Student: The binder covers a surface of very short patch repair endonuclease where aromatic side chains lie among polar loops and charged helices.

Target: MDKITREQRSRNMAAIRSRGNQTTEIAFSKLLRANKITGWRRHSRRVFGVPDFIFQKEKVAIFIDGCFWHGCPRCKTQPKTNAEYWKLKIANNQKRDKEVKKQLIRDGWKVFRFWEHEIKKNPNRVMNKIVF

Starting minibinder: MTRMEKFIKQAQEIIAQMEASGDDEAEQEAEIFKEALAHPPSEGDDVEEWLRSVPALLRDLYRIVKRRDEQ

Predicted structure:
């Protein structure tokens, strides 16, 4: 069940803590490298929806979703002011997310979507889901 | 306040919310909004033409402001 060594868990946590001003996508690429996972490409325009990461051989597509921008139910980030605007924007983002996932699955892809908070707070859990 | 002034004020609030979110995508969009609002239309300018040049999310906000202003 636990596919990651104790030493690797420590390195994953260190990679996240050294994030600084980097984006979560950059942090995720450092996690892949720290786990010696290769064969991935970022933002391939050859794949529908331009996933943040793909593994072409395994046909795995990964999206990293901003918790505010994509309406994470756990984070409860929707502001009370300007609520009509945000409700519309987030609903449209979620609709597109569902449409892209459906199309990728039809095209034979396995699709992972991770919230930014999952990567920041629980990188080892994220890595356990994708380690081959 | 004019409708354009109400719109710009509300857009600035939206930008502040995006910047405060800690969300990478929201922060990137905030920069796009600020660039579009750097040179707003002046009195006498074609507001509809200017709106066609801004991101769709800003046009959506303008429609909300216009609707409220007309009620």
């Amino acid at each position: 069940m636990d596919k990651i060594t104790r030493e690797q868990r420590s390195r994953n946590m260190a990679a996240i803590r050294s994030r600084g001003n980097q984006t979560t996508e950059i942090a995720f690429s450092k996690l892949l490298r720290a786990n010696k996972i290769t064969g991935w490409r970022r933002h391939s325009r050859r794949v529908f929806g331009v996933p943040d990461f793909i593994f072409q051989k395994e046909k795995v597509a990964i999206f990293i979703d901003g918790c505010f921008w994509h309406g994470c139910p756990r984070c409860k980030t929707q502001p009370k002011t300007n609520a009509e605007y945000w409700k519309l924007k987030i609903a449209n983002n979620q609709k597109r997310d569902k449409e892209v996932k459906k199309q990728l699955i039809r095209d034979g892809w396995k699709v992972f979507r991770f919230w930014e908070h999952e990567i920041k707070k629980n990188p080892n859990r994220v890595m356990n889901k994708i380690v081959f | 306040m004019t409708r354009m002034e109400k719109f710009i004020k509300q857009a600035q609030e939206i930008i502040a919310q995006m910047e405060a979110s800690g969300d990478d995508e929201a922060e990137q969009e905030a920069e796009i909004f600020k660039e579009a609002l750097a040179h707003p239309p002046s009195e006498g300018d074609d507001v509809e033409e200017w709106l066609r040049s801004v991101p769709a999310l800003l046009r959506d906000l303008y429609r909300i402001v216009k609707r409220r202003d007309e009620q």

How should I read the comparisons?

Tutor: All structures and binding effects here are predicted by computation, with none measured in a laboratory. Each round is compared with the working design, the best so far.

Student: What does D23M do? This binder loop aspartate hydrogen-bonds to the backbone of target C67, F68 and W69.

Tutor: The modelled interface deteriorates sharply, and no reliable pose emerges. Methionine's side chain probably cannot replace those hydrogen bonds.

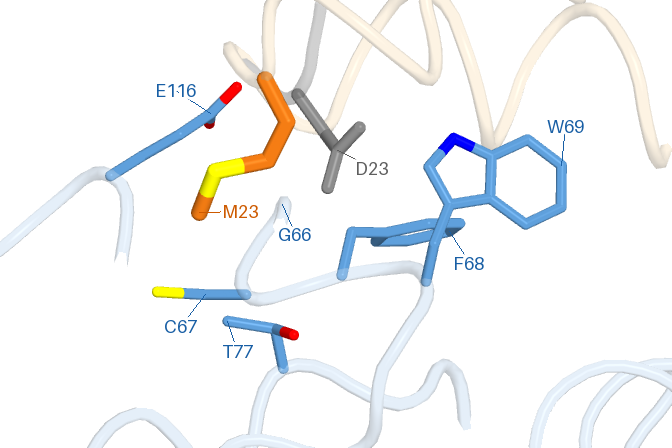
D23M with target G66, C67, F68 and W69, showing the old side chain in gray, the new in orange and the target's residues in blue. In every panel, a dashed line is a polar contact in that particular model; a bond that most other predictions lack is treated as absent in the text.

Student: And I14L/D24A? I14 rests against target N82, Y85 and W86, while D24 pairs with target R19 and hydrogen-bonds to T24.

Tutor: That pair is expected to hurt. The binder shifts, L14 meets target F68, P79 and W86, and A24 loses the salt bridge. Binder Q17 also loses bonds to target T81 and N82. Either replacement could be responsible.

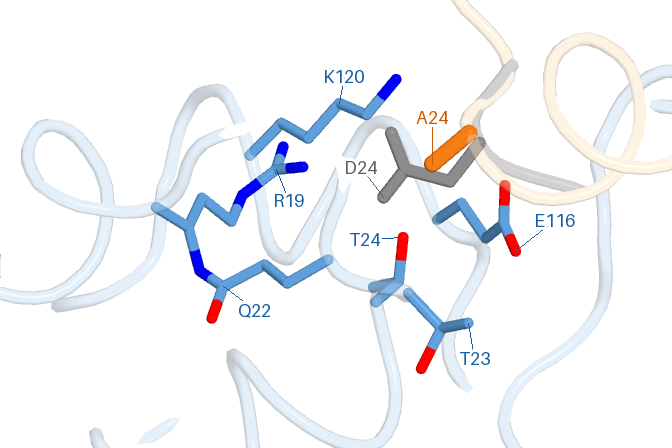
D24A near target R19, T24 and E116, with the old binder laid onto the new pose.

Student: In the binder's first helix, Q17 hydrogen-bonds to target T81, N82 and W86. What about Q17D?

Tutor: It is predicted to bind far worse, with no dependable placement. Aspartate may be too short to reach those partners, and it lacks the amide's hydrogen-bond donor.

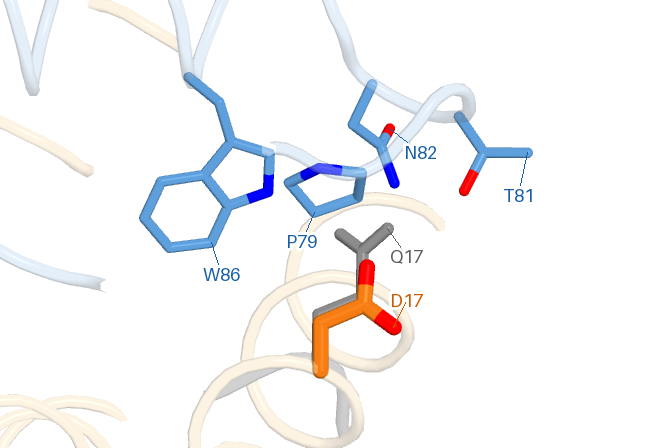
Q17D laid onto the earlier pose, beside target T81, N82 and W86.

Student: E25F changes a second-helix glutamate that touches target W69 and bonds to H70 and the G66 backbone. What follows?

Tutor: The modelled interface deteriorates, and the pose becomes uncertain. A bulky ring may fit poorly here.

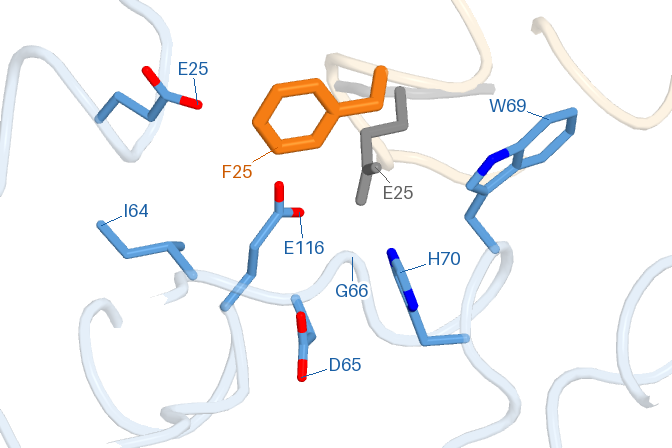
Binder E25F laid onto the earlier pose, near target G66, W69 and H70.

Student: What about Q28N/V54Y, in the second helix and a loop? Neither old residue has a steady target contact.

Tutor: The modelled interface improves, and this becomes the working design. N28 lies against target G20 and bonds to the N21 backbone, while Y54 reaches target R9 and M13. Both add contacts, so either might supply the gain.

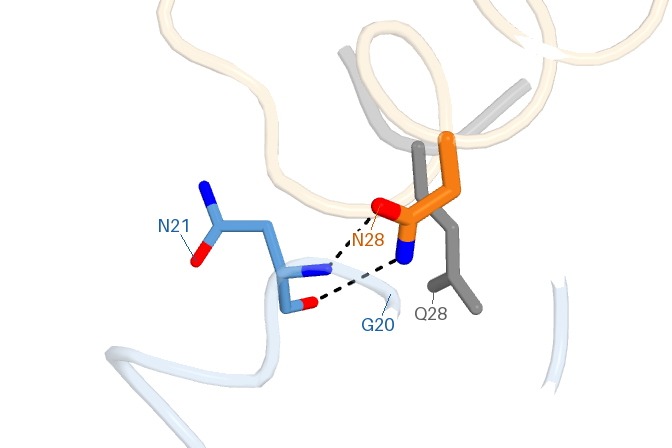
Q28N beside target G20 and N21, with the old binder laid onto the new pose.

Student: Next is W50D/Y54D. W50 grazes target R9, and Y54 leans on target R9 and M13.

Tutor: This is expected to hurt greatly, and no convincing pose remains. Removing both aromatic rings may cost packing against the target or within the binder.

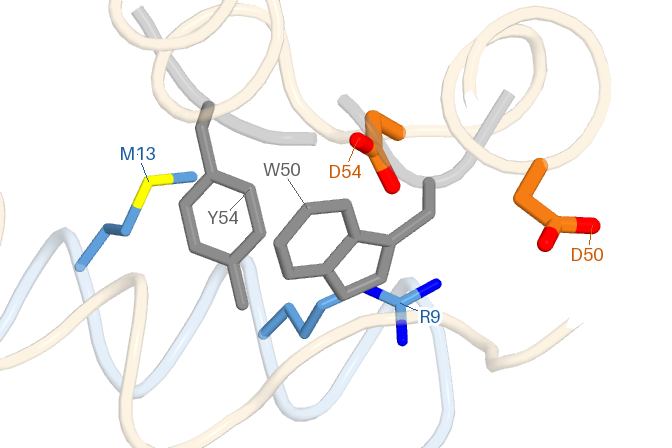
W50D/Y54D laid onto the earlier pose, with target R9 and M13.

Student: How does D23G/D24S fare? D23 holds the target backbone around F68, and D24 bonds to target N21, T23 and T24.

Tutor: It is predicted to bind worse. S24 bonds to target T24 and E116, but G23 makes only glancing contacts. Losing the backbone bonds is a plausible cause, though the replacements are not separated.

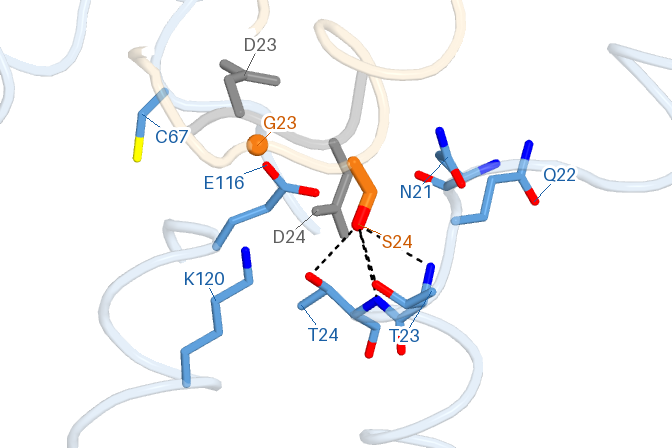
D23G/D24S with target N21, T24, C67 and E116.

Student: And Q17M, replacing the glutamine bonded to target T81, N82 and W86?

Tutor: The modelled interface deteriorates severely. Methionine keeps only the contact with target P79, suggesting that length without polar groups is insufficient.

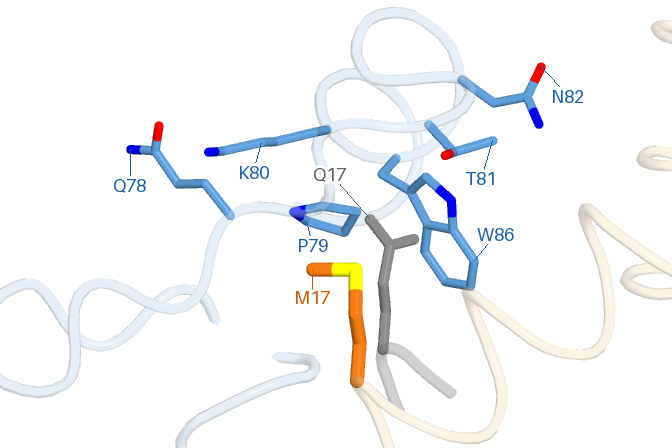
Q17M among target P79, T81, N82 and W86.

Student: D23N puts an amide where aspartate bonds to the target backbone from C67 to W69. Does that matter?

Tutor: It is expected to hurt. N23 touches target F68 and bonds to E116, but the backbone bonds disappear. Those backbone NH groups probably prefer a carboxylate.

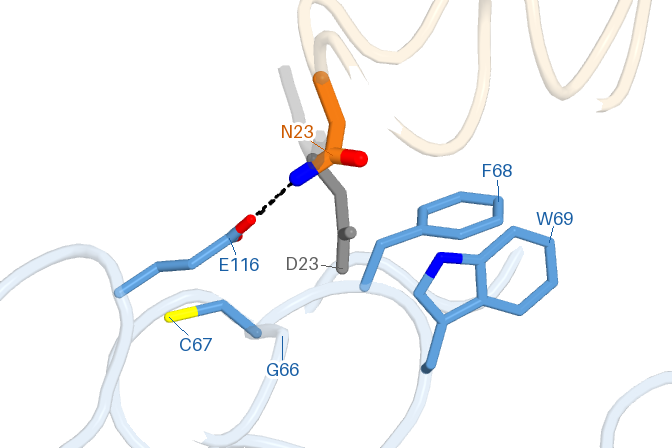
D23N beside target C67, F68, W69 and E116.

Student: What of E49K, in the third helix? E49 forms a salt bridge with target R6.

Tutor: The variant is predicted to bind better and is carried forward. K49 only brushes target R6. Elsewhere, binder D60 gains contact with target L88, while bonds to target N21 are lost. The contacts do not clearly explain the gain.

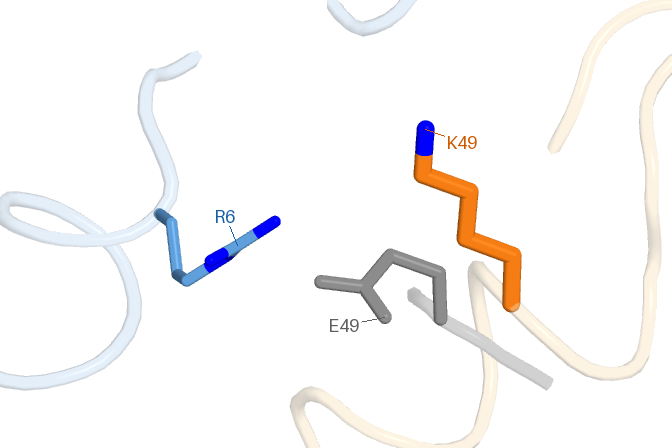
E49K next to target R6.

Student: And E13Y/E29H? E13 skims target N82, while E29 pairs with target R17 and touches W69.

Tutor: Here the modelled interface deteriorates greatly. Y13 remains marginal, and H29 keeps target W69 but loses the salt bridge. That lost charge pair may matter, although tyrosine could contribute too.

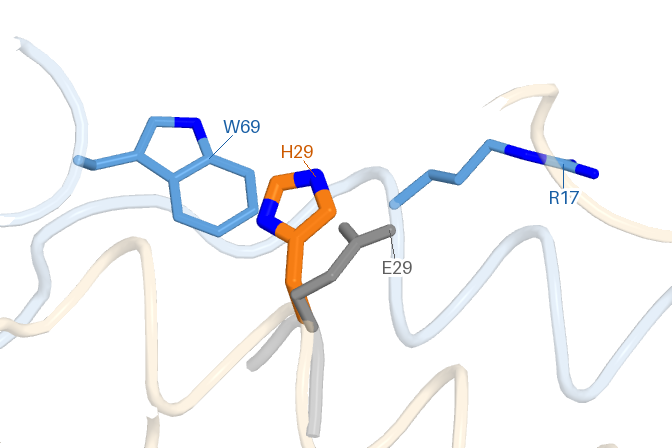
E29H with target R17 and W69.

Student: What happens with S21M/L57D? S21 touches target F68, and L57, in the fourth helix, touches target K89.

Tutor: Together they are expected to help, and both enter the working design. M21 stays against target F68, while D57 forms salt bridges with target R17 and K89 and touches Y85. Charge pairing and a larger nonpolar side chain beside the ring are both plausible reasons.

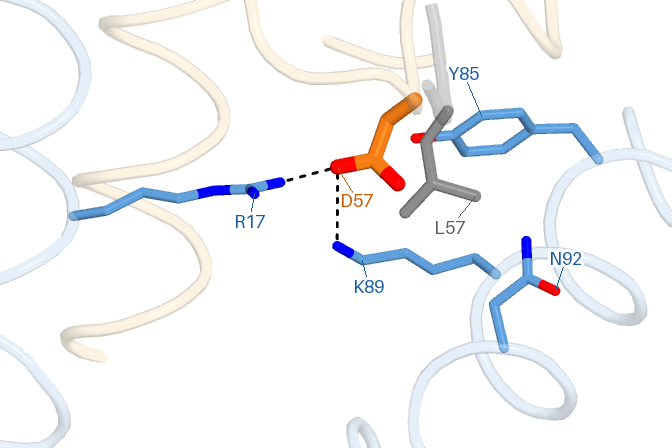
L57D among target R17, Y85, K89 and N92.

Student: How about Q17E/I64D? Q17 bonds to target T81, N82 and W86, and I64 sits against target E84 and Y85.

Tutor: This round's variant is predicted to bind worse. E17 preserves those hydrogen bonds, but D64 gives up the packing and puts a negative charge near target E84. That points toward I64D without isolating it.

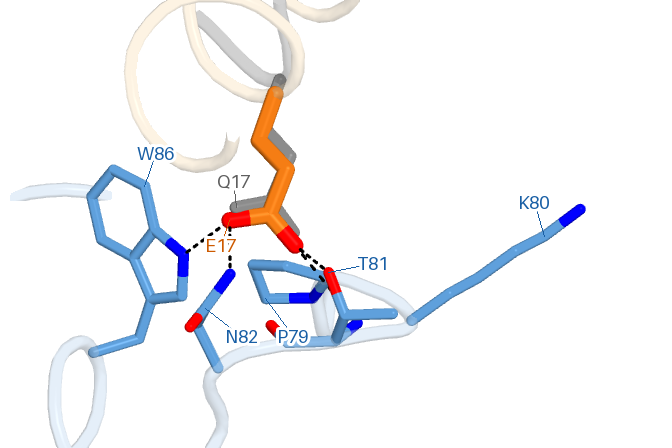
Q17E beside target T81, N82 and W86.

Student: And S53D/I64N? S53 lies against target R6 and R9, and I64 against target E84 and Y85.

Tutor: The modelled interface deteriorates. D53 forms salt bridges with both arginines, but N64 has no lasting contact. Lost packing may outweigh the new pairs, or those pairs may add little.

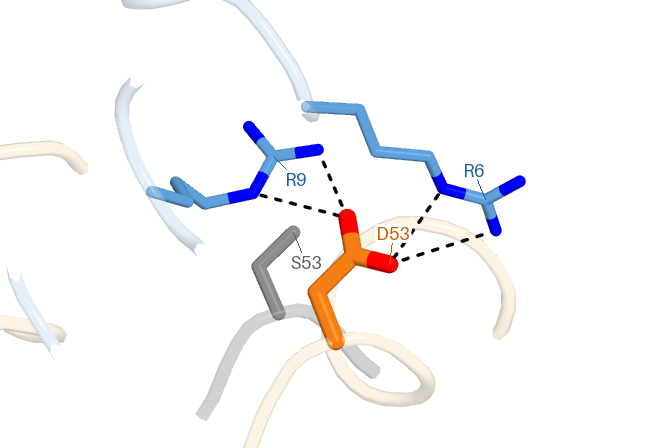
S53D with target R6 and R9.

Student: What does M21V/N28Q do? M21 touches target F68, while N28 touches target I16 and R19 and bonds to the G20 backbone.

Tutor: It is expected to hurt badly. V21 still meets target F68, but Q28 loses the backbone bond and only grazes target I16 and R17. Binder E35 also loses its salt bridge to target R9. The longer amide may fit poorly, though valine could share the blame.

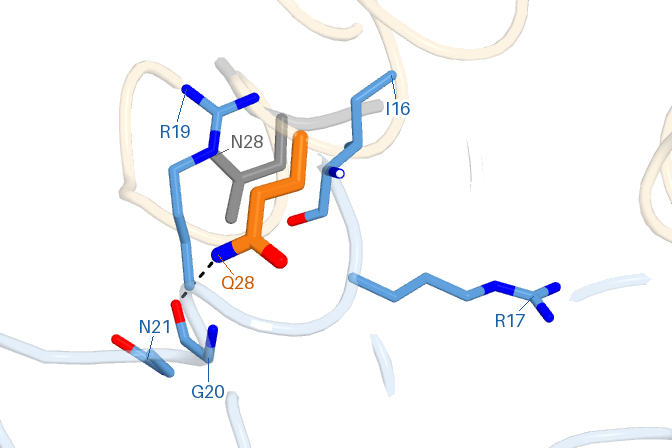
N28Q near target I16, R17, R19 and G20.

Student: Then E25L/E31Y? E25 now rests against target N21 and W69, and E31 touches target I16 and pairs with R19.

Tutor: The combination is predicted to bind worse. Both new residues keep the packing, but the salt bridge goes, as does binder N28's bond to target G20. Those polar losses may explain it.

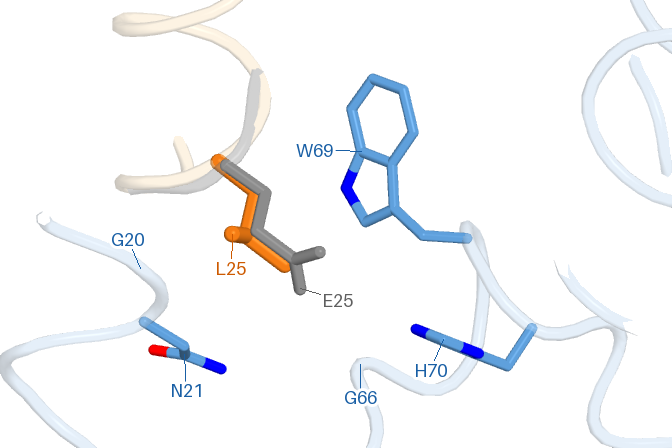
E25L beside target G20, N21 and W69.

Student: What about N28R/S53D? N28 contacts target I16, R19 and G20, and S53 contacts target R6 and R9.

Tutor: The modelled interface deteriorates. R28 bonds to target N21 and the R19 and G20 backbone, and D53 pairs with target R6 and R9. However, binder E35 and H39 lose their hold on target R9, so new contacts may come at the expense of existing ones.

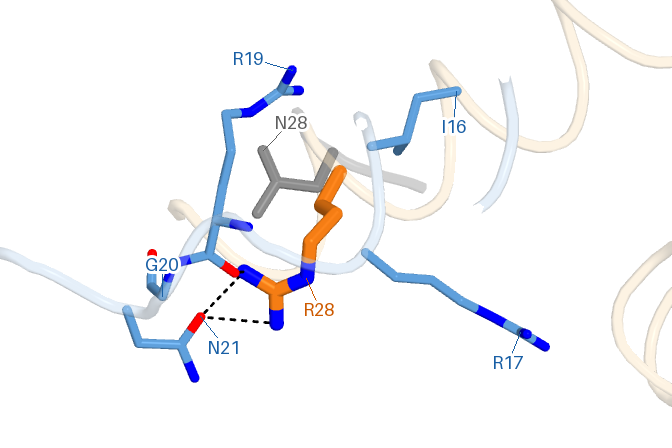
N28R among target I16, R17, R19, G20 and N21.

Student: And I14V/S53A? I14 nestles against target N82, Y85 and W86, and S53 against target R6 and R9.

Tutor: Predicted binding is about the same, so the working design stays. Both smaller residues keep those partners, which suggests some tolerance for trimming.

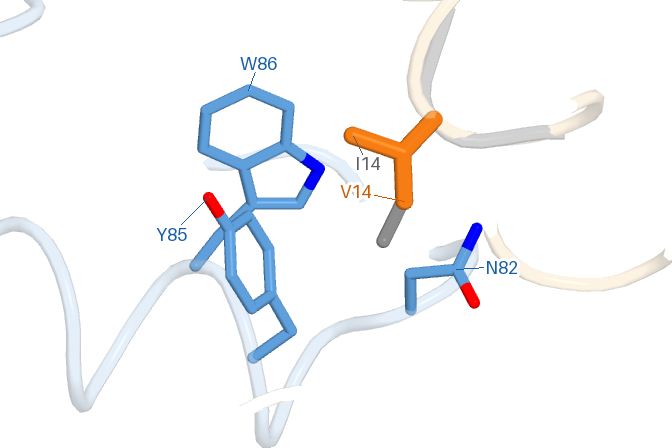
I14V with target N82, Y85 and W86.

Student: What does E25V do, where glutamate touches target N21 and W69?

Tutor: The modelled interface is essentially unchanged, and the replacement is not kept. Valine touches the same residues, so the charge appears dispensable in this design.

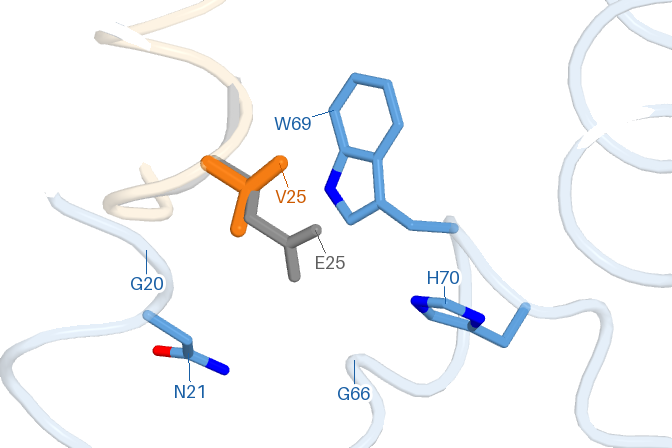
E25V near target N21, W69 and H70.

Student: Which design comes out best overall?

Tutor: The one carrying S21M/Q28N/E49K/V54Y/L57D. It has a confidently modelled interface and is predicted to bind far better than the start.

Final sequence: MTRMEKFIKQAQEIIAQMEAMGDDEAENEAEIFKEALAHPPSEGDDVEKWLRSYPADLRDLYRIVKRRDEQ

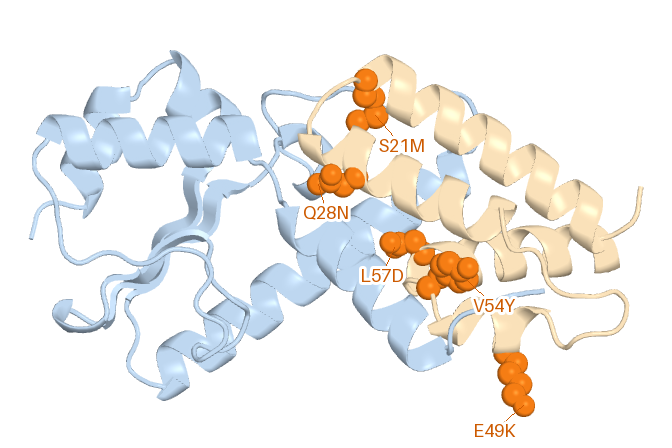
The final complex, with the target pale blue, the binder pale orange and side chains that differ from the start as orange spheres.

Student: So what does this target want from a binder?

Tutor: The predictions most clearly favor well-placed polar groups: binder Q17 for target T81, N82 and W86, and binder D23 beside target W69. They also favor nonpolar packing on the target's aromatic residues, from isoleucine or valine at binder position 14, methionine at 21 and isoleucine at 64. Binder N28 suits the target backbone at G20, binder Y54 covers target R9 and M13, and acids at binder positions 29, 31 and 57 complement target R17, R19 and K89. Beyond positions 17 and 23, these preferences rest on paired replacements. Lysine is also favored over glutamate at 49, for unclear reasons.

The predictions argue against aspartate or methionine at 17, giving up aspartate at 23, phenylalanine at 25, polar residues at 64, and exchanging the aromatics at 50 and 54 for acids. They favor keeping the existing hydrogen bonds and packing over simply adding salt bridges.